Biochemist: An antibody has to displace water from a protein surface that mixes greasy side chains with polar and charged groups. Which side chains repay that cost? Our target is the probable Fe(2+)-trafficking protein of Buchnera aphidicola subsp. Acyrthosiphon pisum.

The target sequence is: MNRIIFCTFFKKKSEGQDFQSYPGKLGKKIYDQISKKAWEKWIEKQTILINEENLNMFNLEHRKKIEKYMKLFLFKK

The starting antibody Fv is: VH: EVQLVQSGAEVKKPGSSVKVSCKASGGLFSYQPMSWVRQAPGQGLEWMGVILPAFDLTNYAQKFQGRVTITADESTSTAYMELSSLRSEDTAVYYCARGPFLSDFFFSWGQGTLVTVSS VL: NFMLTQPHSVSESPGKTVTISCTRSSGSIGSNDVQWYQQRPGSAPTTVIYENDERPSGVPDRFSGSIDSSSNSASLTISGLKTEDEADYYCQSHDNSNEEQVFGGGTKLTVL

Co-folded model of the target and the binder:
Amino acid sequence: MNRIIFCTFFKKKSEGQDFQSYPGKLGKKIYDQISKKAWEKWIEKQTILINEENLNMFNLEHRKKIEKYMKLFLFKK
Amino acid sequence: EVQLVQSGAEVKKPGSSVKVSCKASGGLFSYQPMSWVRQAPGQGLEWMGVILPAFDLTNYAQKFQGRVTITADESTSTAYMELSSLRSEDTAVYYCARGPFLSDFFFSWGQGTLVTVSS
Amino acid sequence: NFMLTQPHSVSESPGKTVTISCTRSSGSIGSNDVQWYQQRPGSAPTTVIYENDERPSGVPDRFSGSIDSSSNSASLTISGLKTEDEADYYCQSHDNSNEEQVFGGGTKLTVL
């Protein structure tokens, strides 16, 4: 069963994610407003950022930086 | 609700290896860190390491570095912990535990797997 | 690197209140959130407090958590003690220096 949402990233109707991938209130917003394909694009971007900036996803301060980039990528525009 | 089901108890000889599985049902297997925590008889909880499956990213406690390997199979939603060069002190119940993406707390625990190392 | 130190055991009567301490050996207790886990004999741990003072769904409000910067410790407080609260309790926090999860040594709560 395909859940269709209006994707804020692509600004069109798109297939939504199967479940909430990111925790908390921000994660709910992503689930409601960010399509499966847009989320995949963020994951690709996140990998590049992690490698280029030598970020550790287990480090608290690096996690905060990653979250800031995620918000800008998905929602700023 | 996330459920974590672990493989059955094992009896091993010193010097051998053990591989314990942890199958997740429900939830977000790929984006939720899976930790392994052990408990020797009558002792406290001891964190061994973690995997974040979507990124195949691991971190191991220094005590187990070189002996522990944690892997995941996203297609079956199953994580594995392998501990090599077993000693009698490795006799313990081994738990898998999961928490939310980019967090350090656990909201689900497996039922535990008893590994007994005896000569 | 730090350790989390808990009393080995505590006991108290039904209906009363008990507090279990969790003291951090170096660095500030406030640097990372503290979790608390309950483990009944023969069972897997379950989470009773996360993020210092949050309760998962289904955990009674008689369980509460707090942080005290002056003693560099966290506390789990259980009011209205019931015999079913008899268990081992563990605190846990993240170590930023090596990205490990650190557990306290555990506290055996006896309800007499």

Structural biologist: All structures and binding outcomes here are computed predictions, not measurements. Numbering runs sequentially along each chain, without a standard antibody scheme. Each trial modifies the best design so far, called the parent.

Biochemist: Light-chain E99, in CDR-L3, lies against target F58 and N59 and hydrogen-bonds to the latter. What does E99I do?

Structural biologist: It is predicted to be harmless, and the parent stays. Isoleucine keeps the packing without the hydrogen bond, suggesting that this bond is dispensable.

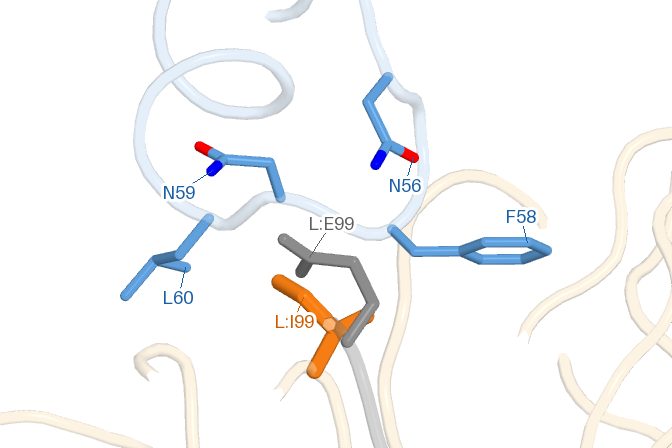
Light-chain E99I, with the old side chain gray, the new one orange, and target N56, F58, N59 and L60 blue. These views use one predicted model apiece and draw its polar contacts as dashes; the description keeps to bonds found in a majority of the models.

Biochemist: Heavy-chain P100, in CDR-H3, rests on target P23, while light-chain N32 grazes target L60. What about heavy-chain P100Y with light-chain N32Q and E99T?

Structural biologist: Predicted affinity is lower. The tyrosine reaches target S21 and the Q20 backbone, but the pose shifts, light-chain T99 makes no lasting contact, and light-chain H94 loses its hydrogen bond to the target F58 backbone. No single replacement can be blamed.

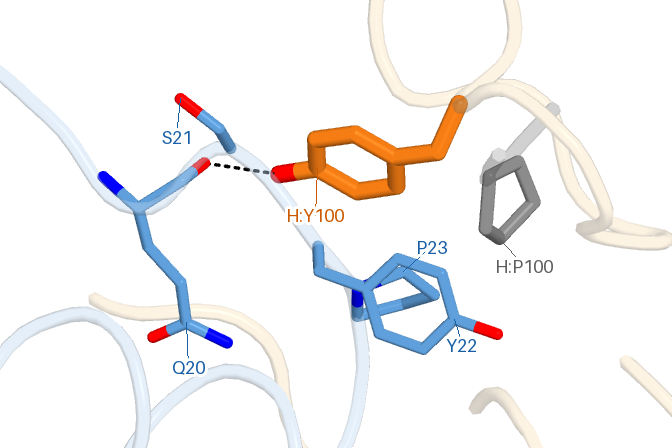
Heavy-chain P100Y beside target Q20, S21, Y22 and P23.

Biochemist: Heavy-chain L28 touches target Q20, whereas heavy-chain A54 has no stable partner. Suppose L28N and A54V accompany light-chain N32A, near target L60.

Structural biologist: The set is predicted to be tolerated, without displacing the parent. Heavy-chain N28 only brushes target F19, while heavy-chain Y31 gains a hydrogen bond to target T47. Gains and losses across the interface may cancel.

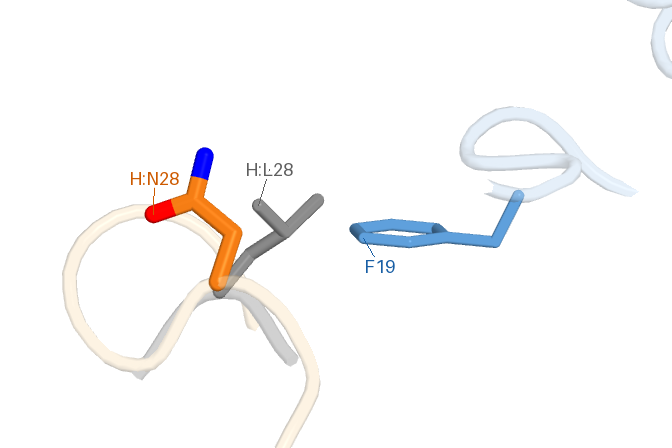
Heavy-chain L28N near target F19, with the parent laid onto the new pose.

Biochemist: In CDR-H2, heavy-chain V50, L52 and N59 surround target F58, with L52 also meeting target M57. How do V50L, L52V and N59M fare?

Structural biologist: They are predicted to be very damaging. No reliable pose emerges, so I can only infer that reshaping the surface around target F58 spoils its fit.

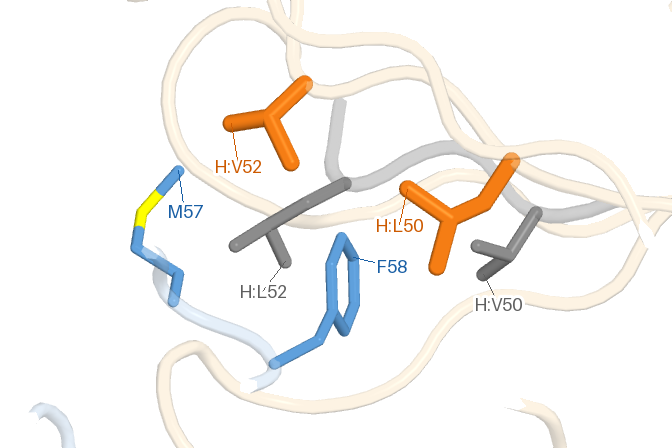
Heavy-chain L52V and V50L with target M57 and F58.

Biochemist: And heavy-chain L28M, V50M and N59F, where the first position touches target Q20 and the others target F58?

Structural biologist: Predicted affinity is far lower, and the binding geometry is uncertain. Larger side chains may crowd the space that the target's ring occupies.

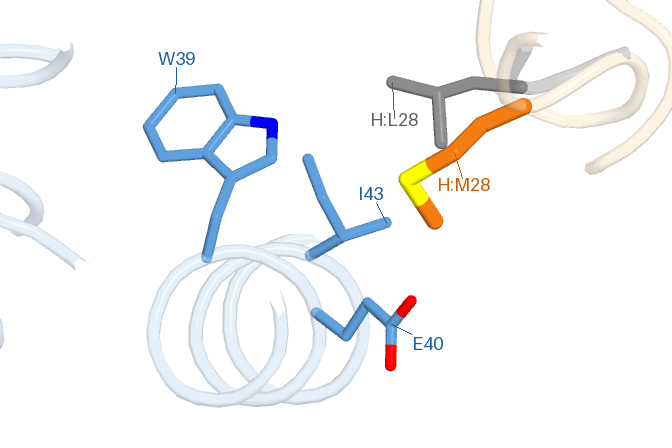
Heavy-chain L28M near target W39, E40 and I43, with the parent overlaid on the new pose.

Biochemist: Heavy-chain Y31 contacts target I43, heavy-chain P100 meets target P23, and heavy-chain S103 skims target R63. What follows from Y31V, P100Y and S103D?

Structural biologist: The combination is predicted to be harmful, though with some doubt. Valine still meets target I43, tyrosine covers target S21 through P23, and aspartate touches P23. These contacts don't explain a decline.

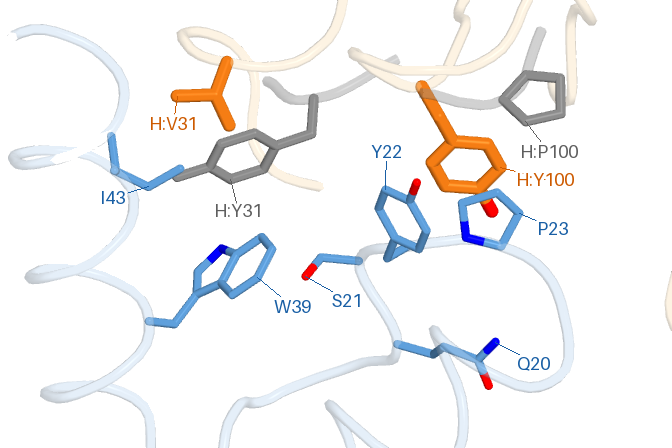
Heavy-chain P100Y and Y31V with target Q20 through P23, W39 and I43.

Biochemist: Heavy-chain L57 lies against target M57 and F58. What if L57W joins heavy-chain V50F and N59F, also at that ring?

Structural biologist: This is predicted to be severely harmful, leaving no trustworthy pose. Aromatic rings can stack favorably, but here they probably lack room.

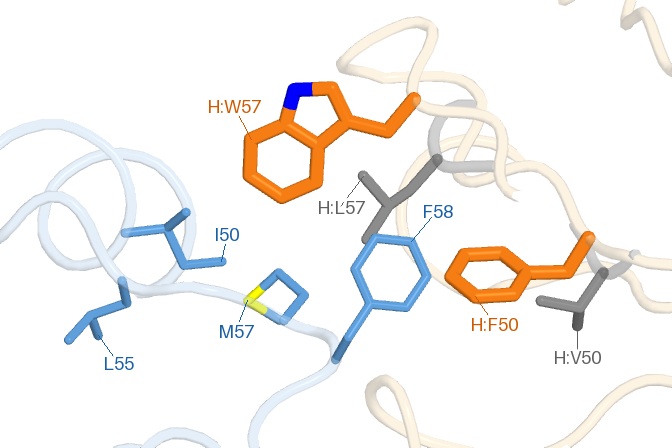
Heavy-chain L57W and V50F with target I50, L55, M57 and F58.

Biochemist: Heavy-chain L102 sits among target Y22, M57 and R63. Consider L102F, plus heavy-chain L28S at target Q20 and light-chain E99G at target F58 and N59.

Structural biologist: Predicted affinity is lower, so the starting design remains the parent. The pose is too uncertain to separate added bulk at one position from lost packing at the others.

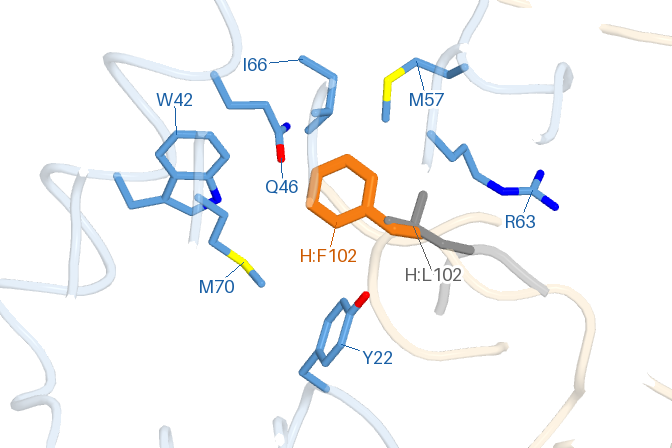
Heavy-chain L102F among target residues including Y22, M57, R63 and I66.

Biochemist: Heavy-chain F101 touches target Y22, P23 and M57. What about F101I with heavy-chain F105H and light-chain P56A, both at positions without persistent target contact?

Structural biologist: Together they are predicted to be helpful, and all enter the parent. Isoleucine keeps only target M57, and the other new residues make no stable contact. The contacts leave the gain unexplained, and the credit belongs to the set.

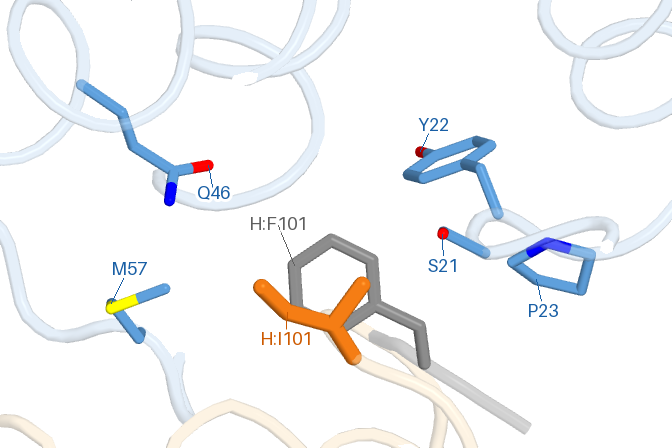
Heavy-chain F101I with target S21, Y22, P23, Q46 and M57.

Biochemist: Now heavy-chain L57 meets target F58, heavy-chain I101 meets target M57, and light-chain S31 grazes target L60. What do L57T, I101P and S31D do?

Structural biologist: Predicted affinity is about level, so the parent stays. Threonine keeps target F58, while proline meets target Y22 and P23 and hydrogen-bonds through its backbone to target R63. The pose shifts, apparently trading some contacts for comparable ones.

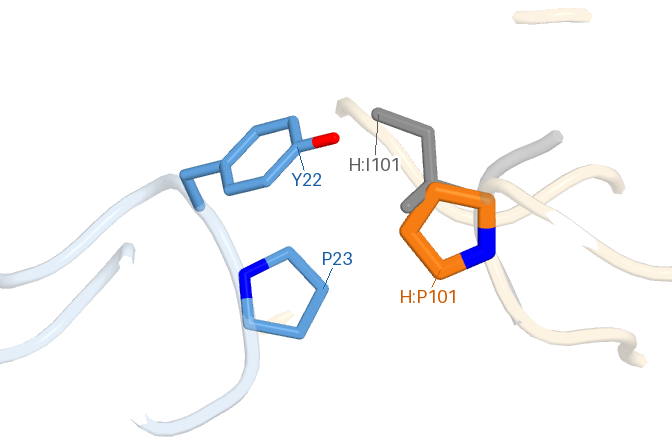
Heavy-chain I101P near target Y22 and P23, with the parent superimposed on the new pose.

Biochemist: Light-chain H94, in CDR-L3, hydrogen-bonds to the backbone of target F58. How does H94W alone compare?

Structural biologist: It is predicted to be highly damaging. Tryptophan keeps the bond and adds packing against target F58, yet heavy-chain L52 and light-chain E99 lose that residue, and heavy-chain I101 loses target M57. The larger ring seems to disrupt its neighbors' packing.

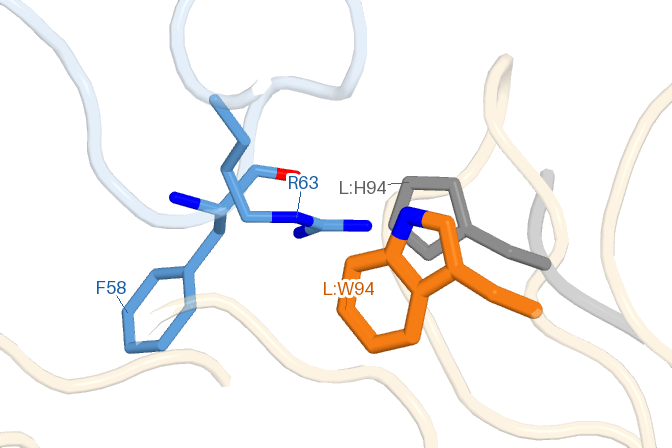
Light-chain H94W with target F58 and R63.

Biochemist: Take heavy-chain M34I, L57A and I101L. The methionine has no regular target partner, the leucine touches target F58, and the isoleucine target M57.

Structural biologist: Predicted affinity is higher, making this the parent. Alanine still reaches target F58, and the new leucine target M57. With the partners unchanged, the cause is unclear, though a long side chain appears unnecessary at heavy-chain position 57.

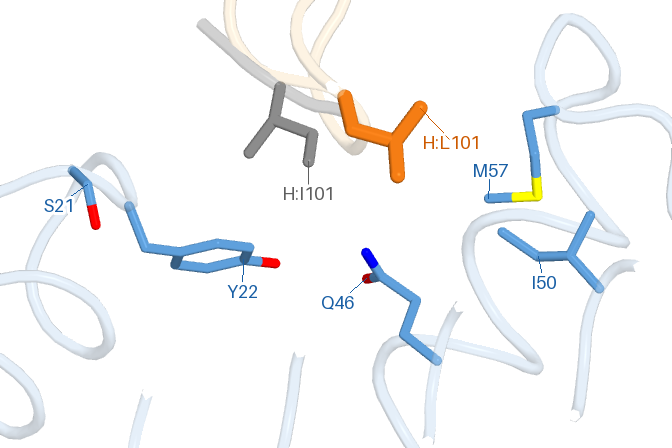
Heavy-chain I101L with target S21, Y22, Q46, I50 and M57.

Biochemist: What about heavy-chain A57L at target F58, heavy-chain G99R where there is no consistent contact, and light-chain N32S at the edge of target L60?

Structural biologist: They are predicted to be tolerated, but aren't carried forward. Leucine keeps target F58, while arginine brings positive charge close to target R63. New packing elsewhere, including the heavy-chain N-terminus against target F19, may offset that repulsion.

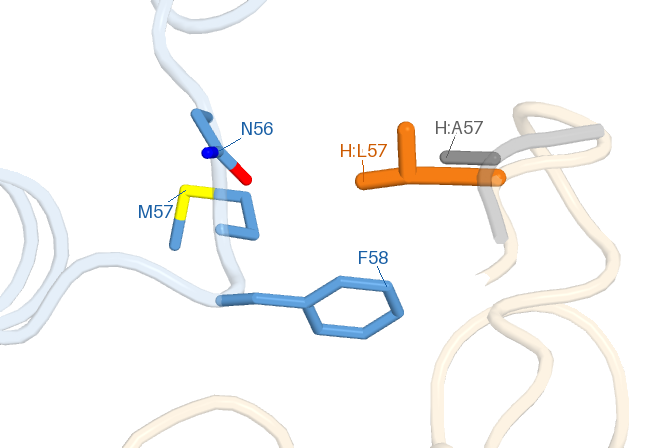
Heavy-chain A57L beside target N56, M57 and F58.

Biochemist: Returning to light-chain H94 and its bond to the target F58 backbone, what does H94F do?

Structural biologist: Predicted affinity is slightly lower. Phenylalanine cannot make that bond and leans on target L60 instead. Since tryptophan keeps the bond yet fares far worse against its own parent, size may matter more here than the bond itself.

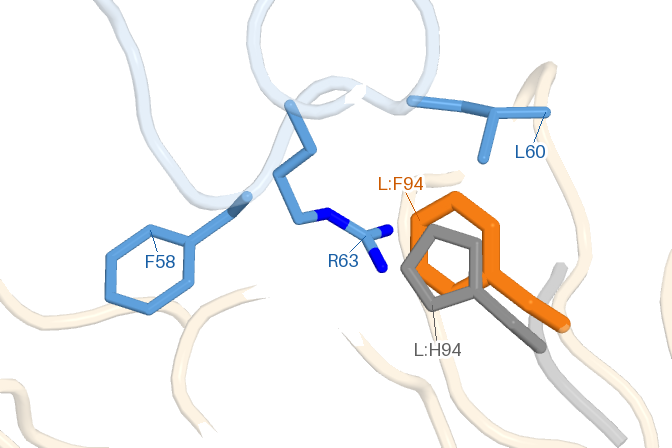
Light-chain H94F with target F58, L60 and R63.

Biochemist: Heavy-chain P100 still rests on target P23. What happens with P100L?

Structural biologist: That replacement is predicted to be harmful. Leucine spreads across target S21, Y22 and P23, while heavy-chain H105 loses the contact it has with P23 in this parent. Perhaps the added packing fails to repay that loss and the loss of proline's rigidity.

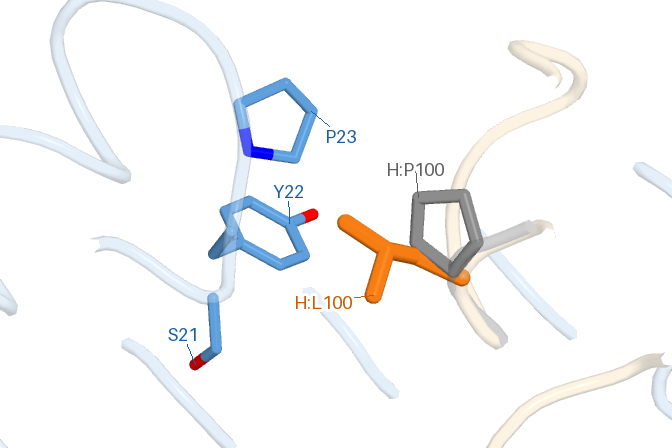
Heavy-chain P100L against target S21, Y22 and P23.

Biochemist: And heavy-chain P100Y alone, at that same contact with target P23?

Structural biologist: It is predicted to be slightly advantageous and joins the parent. Tyrosine meets the same target residues as leucine, so its flat ring may suit this loop better. The earlier trials containing P100Y have other replacements and a different parent, either of which could mask a small benefit.

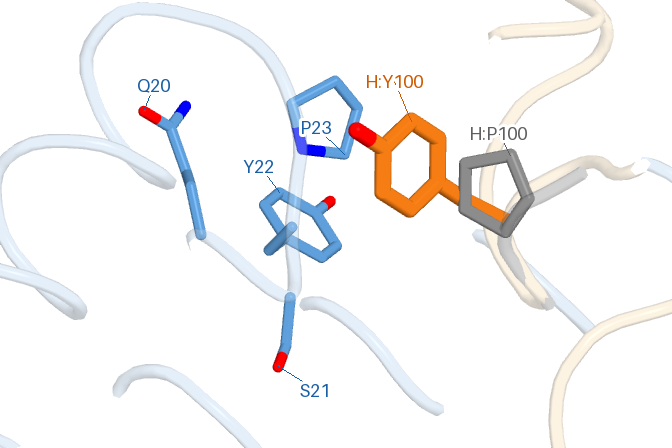
Heavy-chain P100Y alongside target Q20, S21, Y22 and P23.

Biochemist: Heavy-chain L101 now contacts target Q46 and M57. What does L101I change?

Structural biologist: Predicted affinity is slightly higher, and isoleucine is kept. The partners are identical, so branching nearer the backbone may subtly improve the fit. This also suggests that the earlier gain with heavy-chain I101L comes from its companion replacements.

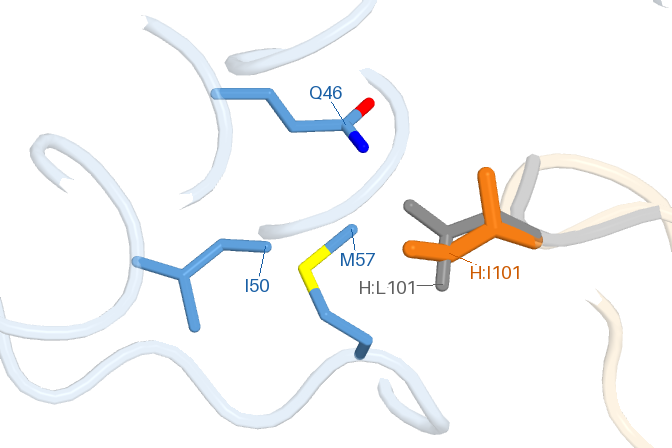
Heavy-chain L101I with target Q46, I50 and M57.

Biochemist: Heavy-chain L102 nestles against target Y22, R63, I66 and E67. How about L102M?

Structural biologist: It is predicted to be harmless, with no advantage, so leucine stays. Methionine additionally reaches target M57 and M70, but ordering its flexible chain may cost what those contacts provide.

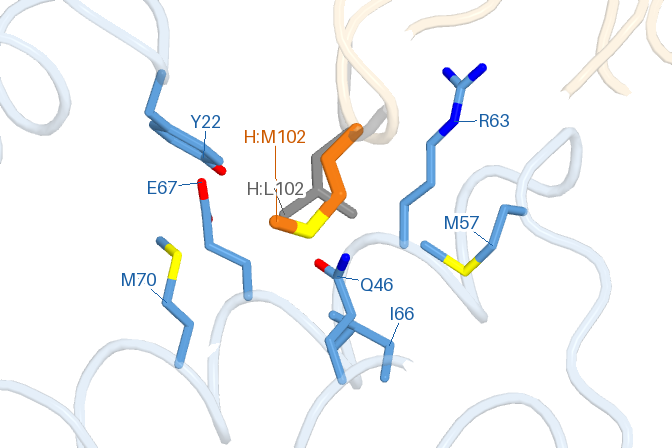
Heavy-chain L102M among target residues including Y22, M57, R63, I66, E67 and M70.

Biochemist: Heavy-chain T58 makes only glancing contact with target F58. Does T58V matter?

Structural biologist: Predicted affinity is essentially unchanged, and the parent stands. Valine is just as peripheral, which suggests that the threonine hydroxyl contributes little.

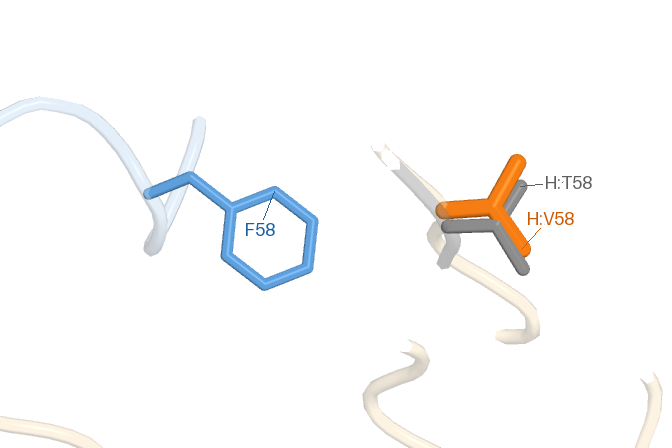
Heavy-chain T58V near target F58.

Biochemist: Which design comes out best overall?

Structural biologist: The one carrying heavy-chain M34I, L57A, P100Y, F101I and F105H with light-chain P56A. Its predicted affinity is far higher than the starting design's, and its interface is modelled with confidence.

Its sequence is: VH: EVQLVQSGAEVKKPGSSVKVSCKASGGLFSYQPISWVRQAPGQGLEWMGVILPAFDATNYAQKFQGRVTITADESTSTAYMELSSLRSEDTAVYYCARGYILSDHFFSWGQGTLVTVSS VL: NFMLTQPHSVSESPGKTVTISCTRSSGSIGSNDVQWYQQRPGSAPTTVIYENDERASGVPDRFSGSIDSSSNSASLTISGLKTEDEADYYCQSHDNSNEEQVFGGGTKLTVL

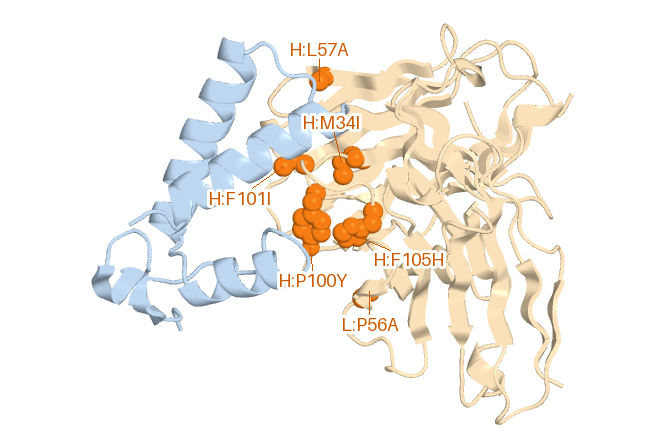
The whole final complex, with the target pale blue, the binder pale orange, and side chains that differ from the start as orange spheres.

Biochemist: What does this target want from a binder?

Structural biologist: The predictions favor a closely fitted cradle for target F58, formed by heavy-chain V50, L52, A57 and N59, with compact light-chain H94 bonding to the target backbone. In CDR-H3, they modestly favor tyrosine at heavy-chain position 100, against target S21 through P23, and isoleucine at 101, against target Q46 and M57. Leucine or methionine serves at heavy-chain 102, between target Y22 and the helix bearing R63 and I66. Heavy-chain D104 forms a salt bridge with target R63, though no trial tests its value.

Light-chain E99 and heavy-chain T58 each tolerate a branched nonpolar substitute. The predictions disfavor enlarging heavy-chain positions 50 and 59 together, at least in the combinations tried, as well as leucine at heavy-chain 100 and especially tryptophan at light-chain 94. They favor side chains that fit without disturbing their neighbors over those that merely touch more of the target.